User: The target is sporulation protein YabP from Eubacteriales: MPQDKLNQMISHHLILQNREKLSVSGVEDVENFDDREIVIVTSHGKLTVTGSGLHMGRLSLDEGELAIEGIVDTLEYSADHDRRGFLSRLFG
The starting antibody Fv, numbered sequentially along each chain, is: VH: QVHLVQSGSELKKPGASVKVSCKASGYAFKFMNIKWVRQAPGQGLEWMGWIFPRNGRPAYAQGFTGRFVFSLDTSVDTAFLEISSLKTEDTGIYYCATLEFSPTSPGEVEFDPSRVWGRGTLVTVSS VL: QSVLTQPPSASGTPGQSVNISCSGSSSNIGRNVVYWYQQLPGTAPKLLIYRNDERSSGVPDRFSGSKSDTSASLAISGLRSEDEADYYCATYDHDTRRDLFGGGTKLTVL

In silico complex, binder last:
Amino acid sequence: MPQDKLNQMISHHLILQNREKLSVSGVEDVENFDDREIVIVTSHGKLTVTGSGLHMGRLSLDEGELAIEGIVDTLEYSADHDRRGFLSRLFG
Amino acid sequence: QVHLVQSGSELKKPGASVKVSCKASGYAFKFMNIKWVRQAPGQGLEWMGWIFPRNGRPAYAQGFTGRFVFSLDTSVDTAFLEISSLKTEDTGIYYCATLEFSPTSPGEVEFDPSRVWGRGTLVTVSS
Amino acid sequence: QSVLTQPPSASGTPGQSVNISCSGSSSNIGRNVVYWYQQLPGTAPKLLIYRNDERSSGVPDRFSGSKSDTSASLAISGLRSEDEADYYCATYDHDTRRDLFGGGTKLTVL
């Protein structure tokens, strides 16, 4: 019995090698990217990657995979990105 | 493969507005991060900010948060820079730029840190 | 304004080598990768070097970049007349939270 549809939460992993290569799974979308910041919508929250010389090497939305190269400084998950979007609209 | 075509030069008076266009061709517009760069005559290059077509959200470098507006028309894969209340010191060449893309299969793209640049749009503001 | 200092000019003869320096600080070059751009007369800038020393696609290996402490250098060996251009270093500055270009170096090939 496939339980995927009823109990599914797409697996999400980060593999960071030497702070220079980051593999991300469970990728649903990329909201923003630049050589200093990449914002990724994952199955387990919005992930903000900051650093220097960052670029997306490979992006596959069908497989939910993203490869990032560059010097990684921070990895931060948002507690509730919908609330931040709402607040941003009220104050921006 | 990715190609950016910018609108022609503009001659304006102080106080007017200008809207520079940057039309993308090649790969899907939604994967581009369109950056804008200013170069005053005889001066160096200056990042102004960017806009990401997938969500339409602009980001402005410090110093460019007032009279400068980035926008998009996704129906024609075009990014715009609008400068209002033009001053003579706005005279310069305005470039758009984006990353190169290497398609590997349907739904899959590899990004190259090399940038594709438009030819630039000369904006001259003089009284 | 710019915190990235480049010599305003450099020169060399065909076949020789030249180095173009880029001096910054701990808040920019000391913490972040350096990019180098070439701007041929009347054209848009072209990325030569990214992440300090990696050549962009199609850039010949006679162009090389390096970084040490708060300074960066672009080396061009085997100079050719078509190398005559303006060269810019670029990086991010954490103190001012700005992307920076250096002031540019005009290279003349004599």
């Amino acid at each position: 019995m496939p339980q995927d549809k009823l109990n599914q939460m797409i697996s999400h992993h980060l593999i960071l090698q030497n702070r220079e290569k980051l593999s991300v799974s469970g990728v649903e979308d990329v909201e923003n990217f630049d050589d200093r910041e990449i914002v990724i919508v994952t199955s387990h929250g919005k992930l903000t990657v900051t650093g220097s010389g960052l670029h997306m090497g490979r992006l596959s939305l069908d497989e939910g995979e993203l490869a990032i190269e560059g010097i990684v400084d921070t990895l931060e998950y948002s507690a509730d990105h919908d609330r931040r979007g709402f607040l941003s609209r009220l104050f921006g | 493969q990715v190609h950016l075509v910018q609108s022609g030069s503009e001659l304006k008076k102080p106080g007017a507005s200008v809207k520079v266009s940057c039309k993308a061709s090649g790969y899907a517009f939604k994967f581009m991060n369109i950056k804008w760069v200013r170069q005053a005559p005889g001066q160096g290059l200056e990042w102004m900010g960017w806009i990401f077509p997938r969500n339409g959200r602009p980001a402005y470098a410090q110093g460019f948060t007032g009279r400068f507006v980035f926008s998009l028309d996704t129906s024609v894969d075009t990014a715009f820079l609008e400068i209002s209340s033009l001053k003579t010191e706005d005279t310069g060449i305005y470039y758009c730029a984006t990353l190169e893309f290497s398609p590997t299969s349907p739904g899959e793209v590899e990004f190259d840190p090399s940038r594709v640049w438009g030819r630039g749009t000369l904006v001259t503001v003089s009284s | 304004q710019s915190v990235l200092t480049q010599p305003p000019s450099a020169s060399g003869t065909p076949g020789q080598s030249v180095n173009i320096s880029c001096s910054g600080s701990s808040s920019n070059i000391g913490r972040n990768v350096v990019y180098w751009y070439q701007q041929l007369p009347g054209t848009a800038p072209k990325l030569l070097i990214y992440r300090n020393d990696e050549r962009s696609s199609g850039v010949p290996d006679r162009f090389s970049g390096s970084k040490s402490d708060t300074s960066a250098s672009l080396a061009i060996s085997g100079l050719r007349s078509e190398d005559e251009a303006d060269y810019y270093c670029a990086t991010y500055d954490h103190d001012t939270r700005r992307d920076l270009f250096g002031g540019g170096t005009k290279l003349t090939v004599l």

Advisor: Every structure described here, and every gain, loss or lack of change in binding, is computed rather than measured.

User: The first round is light-chain H94N, at a CDR-L3 position with no steady target contact. How is predicted binding affected?

Advisor: Positively, so this becomes the current lead. N94 makes no steady contact either. Light-chain R51 gains packing against target G70, but any benefit is probably indirect.

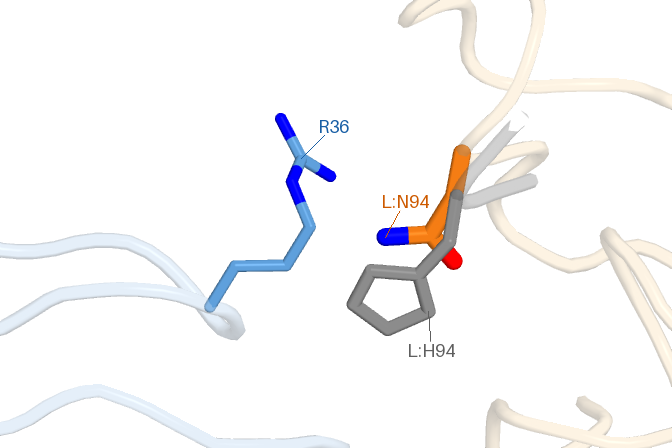
Light-chain H94N near target R36, with the old side chain gray, the new one orange and target residues blue. Dashes in these pictures mark polar contacts in a single prediction; some don't hold up in repeat predictions, and the text doesn't count them.

User: Heavy-chain N33 touches target F33 and hydrogen-bonds to its backbone. Light-chain V33 packs against target S52 and G53, with a backbone hydrogen bond to S52. Would heavy-chain N33K with light-chain V33Y be worth keeping?

Advisor: No, predicted binding declines sharply. The model finds no reliable pose. Both replacements are larger and may crowd the interface, but their effects can't be separated here.

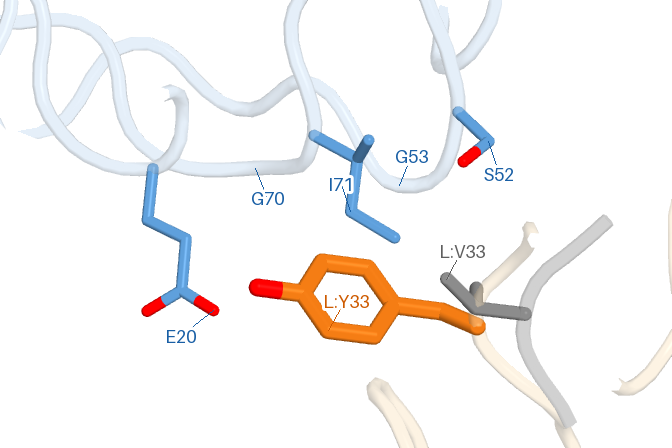
Light-chain V33Y with target E20, S52, G53, G70 and I71.

User: Heavy-chain F111 lies against target F33, M56 and L59, with backbone hydrogen bonds to H55 and G57. Light-chain Y92 rests on target R36. Are heavy-chain F111V and light-chain Y92L likely to reinforce the interaction?

Advisor: No, they likely undermine it severely. Again no dependable pose emerges. Valine may be too short to fill the hydrophobic patch, though losing the tyrosine ring could also matter.

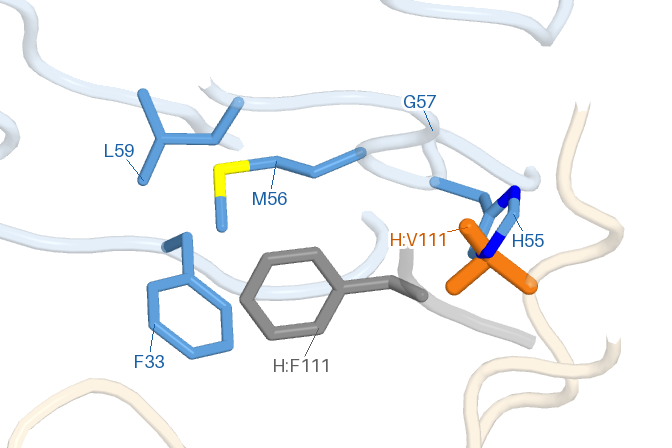
Heavy-chain F111V, laid onto the earlier design's pose, with target F33, H55, M56, G57 and L59.

User: On the heavy chain, F31 touches target L59, E110 touches target R58, and R57 has no steady contact. True or false: F31W, R57K and E110V together would cost some binding.

Advisor: False; they gain predicted binding, and all three join the current lead. W31 reaches both target L59 and L61, V110 still packs against target R58, and K57 makes no steady contact. Light-chain R51 gains packing on target E69, while heavy-chain F111 loses target L59. Tryptophan's broader ring plausibly suits the two leucines, but no mutation can be credited alone.

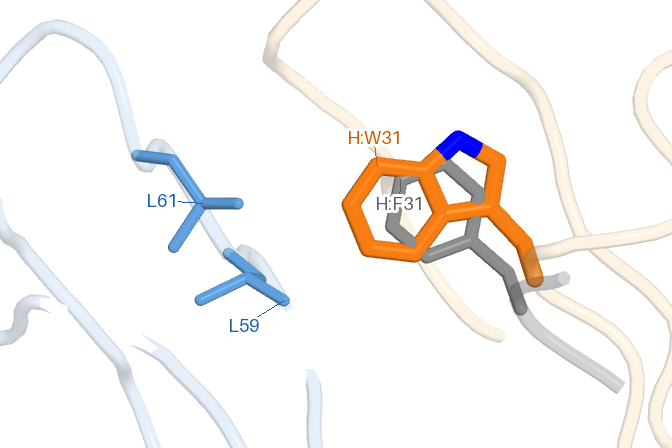
Heavy-chain F31W with target L59 and L61.

User: Heavy-chain F52 spans target E31, N32 and F33, and heavy-chain N33 holds the F33 backbone. How is binding affected by heavy-chain N33Y and F52Y?

Advisor: Very negatively, the model predicts. Y33 packs against and hydrogen-bonds to target D34, while Y52 bonds to the backbone of target E31 and N32. Neither touches target F33 any longer, and the new bonds apparently can't compensate.

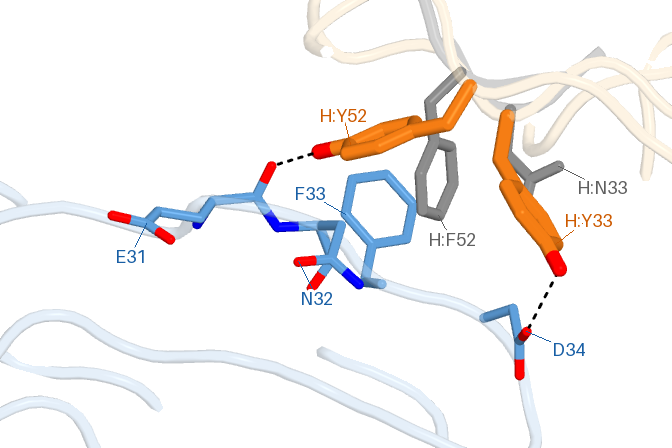
Heavy-chain F52Y and N33Y with target E31, N32, F33 and D34, the old binder laid onto the new pose.

User: In CDR-H3, L99 packs against target F33 and P113 against target H55. If heavy-chain L99K and P113D were adopted, would they be worth keeping?

Advisor: No, computed binding falls steeply. K99 forms a salt bridge with target D35 and a hydrogen bond to the target L54 backbone, but leaves F33. D113 still touches target H55 and adds a hydrogen bond. Light-chain R51 loses packing on target E69 and G70. Stripping water from two new charges may cost more than these bonds repay.

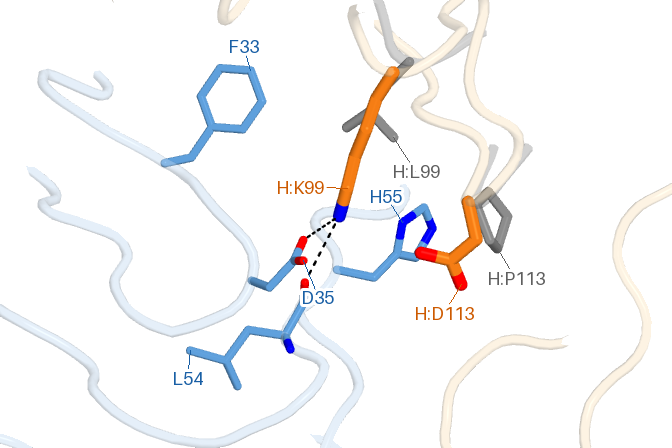
Heavy-chain L99K and P113D with target F33, D35, L54 and H55.

User: Is the interaction likely to be reinforced by heavy-chain P113S alone, replacing the proline against target H55?

Advisor: No, it is likely undermined. Serine only grazes target H55, and light-chain R51 loses packing on target E69. Proline probably offers more nonpolar surface and may also steady the loop.

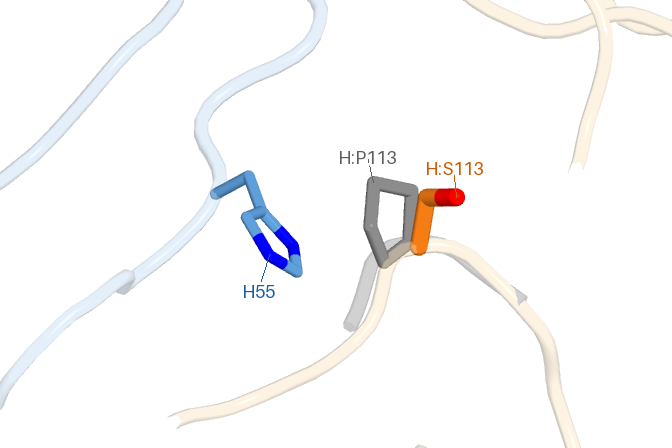
Heavy-chain P113S with target H55.

User: True or false: heavy-chain N33Q, lengthening the amide that bonds to the target F33 backbone, would cost some binding.

Advisor: False; predicted binding is retained, though not improved, so the current lead stays. Glutamine keeps both the bond and the packing at target F33, and adds a hydrogen bond to target D34. Preserving the F33 contacts may explain why it is tolerated.

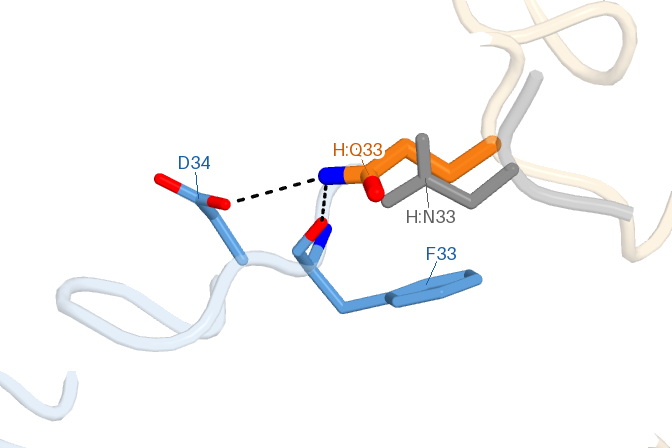
Heavy-chain N33Q with target F33 and D34.

User: Heavy-chain G107 pairs backbone to backbone with target L61. How is binding affected by G107S?

Advisor: It isn't, really, in the prediction, so glycine stays. Serine keeps the pairing and both touches and hydrogen-bonds to target D62. That bond may do little more than replace one to water.

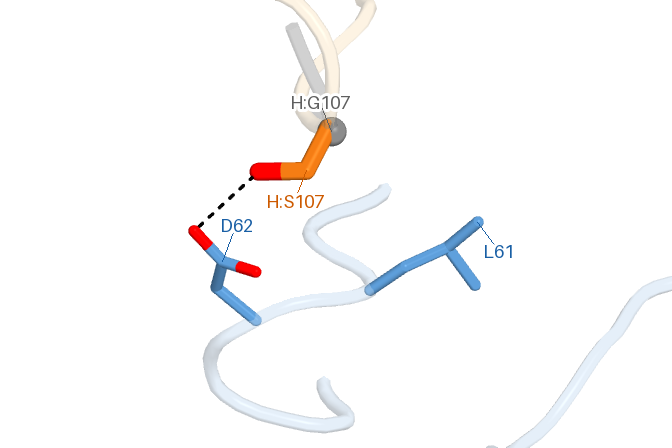
Heavy-chain G107S with target L61 and D62.

User: Light-chain Y35 packs against and hydrogen-bonds to target D35, and heavy-chain F52 covers target E31 through F33. Would heavy-chain F52R with light-chain Y35L be worth keeping?

Advisor: No, expected binding drops heavily. The pose shifts: R52 forms a salt bridge with target E37, and L35 has no steady contact. Heavy-chain W31 trades target L59 and L61 for F86 and R89, and heavy-chain N33 loses its bond to target F33. Removing both rings probably loosens the original fit.

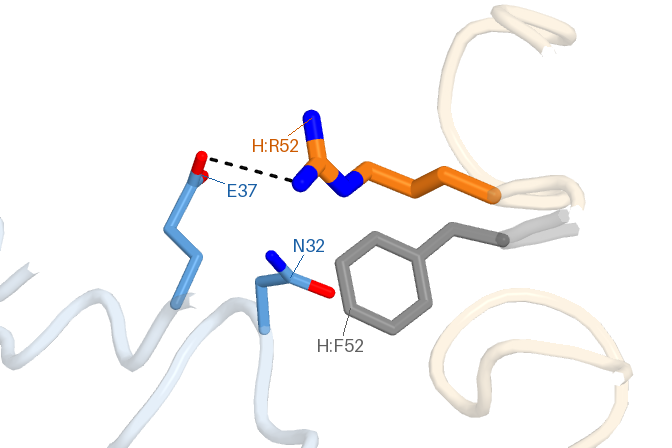
Heavy-chain F52R with target N32 and E37, the old binder laid onto the new pose.

User: Heavy-chain S102 has no steady contact, while G107 has its backbone bond to target L61. Are heavy-chain S102T and G107N likely to reinforce the interaction?

Advisor: Yes, it is likely reinforced, and both enter the current lead. N107 keeps the backbone bond and adds packing and a hydrogen bond with target D62, while T102 makes no steady contact. Serine at 107 made the same contacts without benefit, so contacts alone don't explain the gain. Asparagine may fit better, or threonine may help shape the loop.

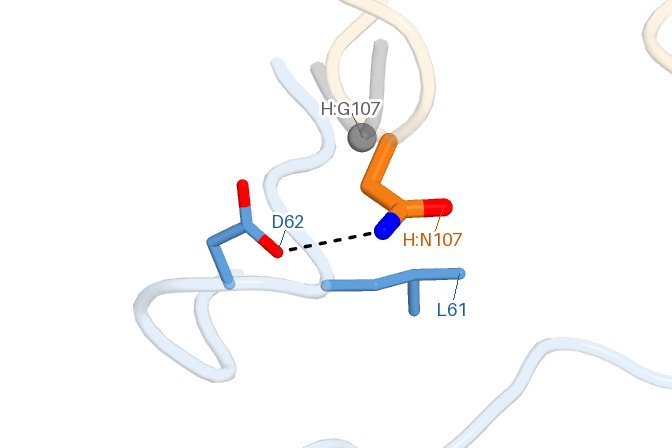
Heavy-chain G107N with target L61 and D62.

User: True or false: light-chain Y35H, replacing the tyrosine that touches and bonds to target D35, would cost some binding.

Advisor: False; modelled binding holds about level, and the current lead is unchanged. Histidine loses the packing but keeps the hydrogen bond, which suggests the bond matters more.

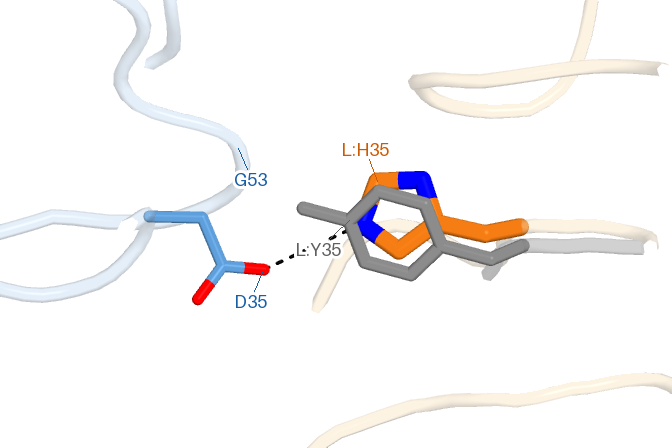
Light-chain Y35H with target D35 and G53.

User: Light-chain V33 sits against target S52 and G53. How is binding affected by V33Y on its own?

Advisor: Negatively, by the prediction. Tyrosine packs against target G70 and I71 instead. Heavy-chain K35 gains a salt bridge to target D35 and light-chain N32 a bond to target S52, but light-chain Y35 and R51 lose their hydrogen bonds to target D35 and G53. The ring seems too bulky for this spot. The steeper loss alongside heavy-chain N33K hints that lysine also hurt, though the lead differed then.

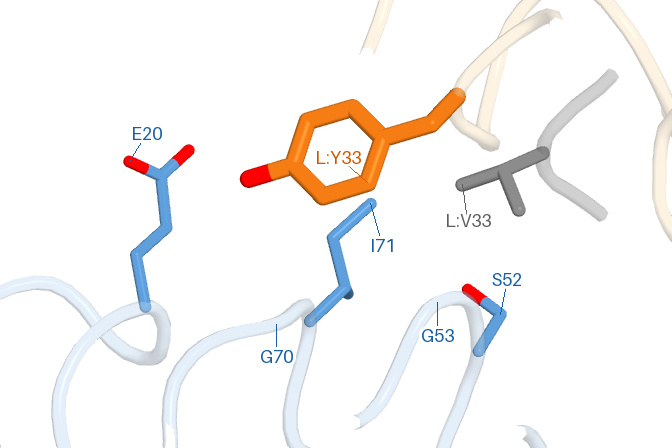
Light-chain V33Y with target E20, S52, G53, G70 and I71.

User: Heavy-chain K30 has no steady contact, and L99 touches target F33. If heavy-chain K30R and L99K were adopted, would they be worth keeping?

Advisor: No, predicted binding declines. R30 finds no steady partner, and K99 again swaps target F33 for a salt bridge with target D35. Light-chain R51 again loses packing on target E69 and G70. Both variants with K99 fare worse, suggesting a nonpolar residue suits this site, though lysine is never tested alone.

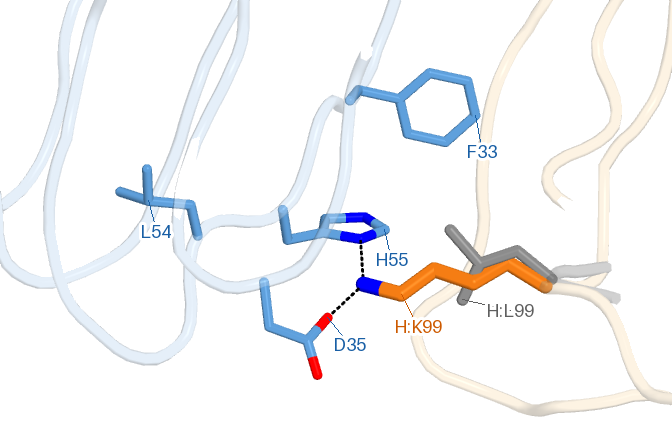
Heavy-chain L99K with target F33, D35, L54 and H55.

User: Heavy-chain R54 forms a salt bridge with target D29, heavy-chain P113 touches target H55, and light-chain Y92 touches target R36. Are heavy-chain R54M and P113T with light-chain Y92H likely to reinforce the interaction?

Advisor: No, it is likely left as is, so the current lead stands. M54 hardly reaches target D29, T113 keeps the H55 packing, and H92 both touches and hydrogen-bonds to target R36. Heavy-chain N55 gains packing on target E31, while heavy-chain F52 and L99 lose target N32 and F33, respectively. The salt bridge may be dispensable, or gains and losses may cancel.

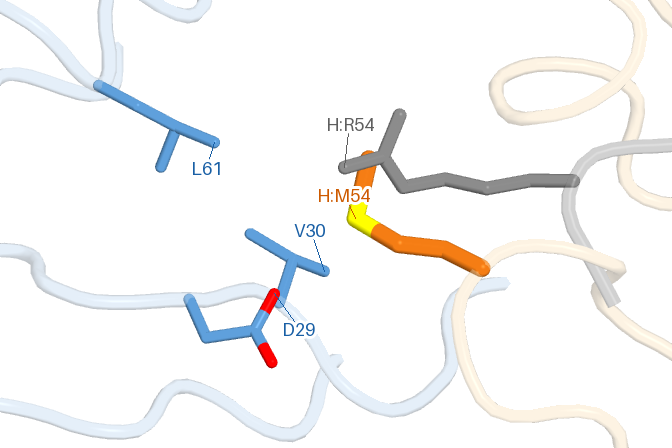
Heavy-chain R54M with target D29, V30 and L61.

User: Which design is best overall, and what does this target want from a binder?

Advisor: The best carries light-chain H94N and heavy-chain F31W, R57K, S102T, G107N and E110V. It is predicted to bind far better than the start, with a confidently modelled interface: VH: QVHLVQSGSELKKPGASVKVSCKASGYAFKWMNIKWVRQAPGQGLEWMGWIFPRNGKPAYAQGFTGRFVFSLDTSVDTAFLEISSLKTEDTGIYYCATLEFTPTSPNEVVFDPSRVWGRGTLVTVSS VL: QSVLTQPPSASGTPGQSVNISCSGSSSNIGRNVVYWYQQLPGTAPKLLIYRNDERSSGVPDRFSGSKSDTSASLAISGLRSEDEADYYCATYDNDTRRDLFGGGTKLTVL

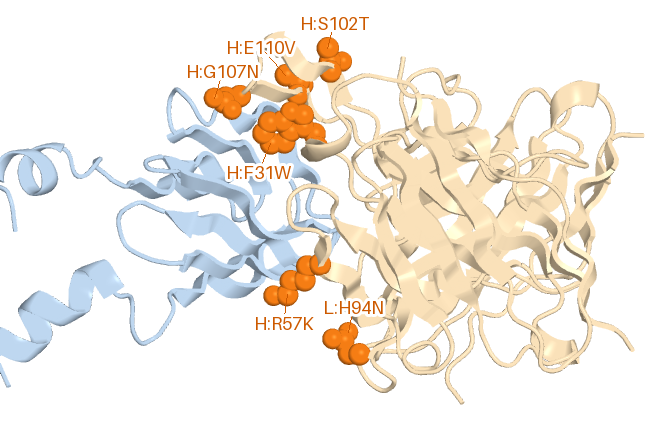
The final complex, with the target pale blue, the binder pale orange and side chains that differ from the start as orange spheres.

The predictions favor nonpolar cover from the heavy chain: F52, L99 and F111 around target F33, a broad ring at 31 against target L59 and L61, and proline at 113 against target H55, where threonine may also serve. Heavy-chain 107, 109 and 111 pair with the backbone of target L61, L59 and G57, and heavy-chain E108 forms a salt bridge with target R58.

They also favor an amide at heavy-chain 33 for the target F33 backbone, and asparagine at heavy-chain 107 beside target D62, at least with T102. On the light chain, they favor a compact residue at 33, a hydrogen-bond donor at 35 for target D35, a ring at 92 against target R36, and R51 seated against target G53, E69 and G70.

They disfavor bulk at position 33 of either chain, serine at heavy-chain 113, and trading nonpolar packing for new charges or hydrogen bonds, though much of this evidence comes from combined mutations.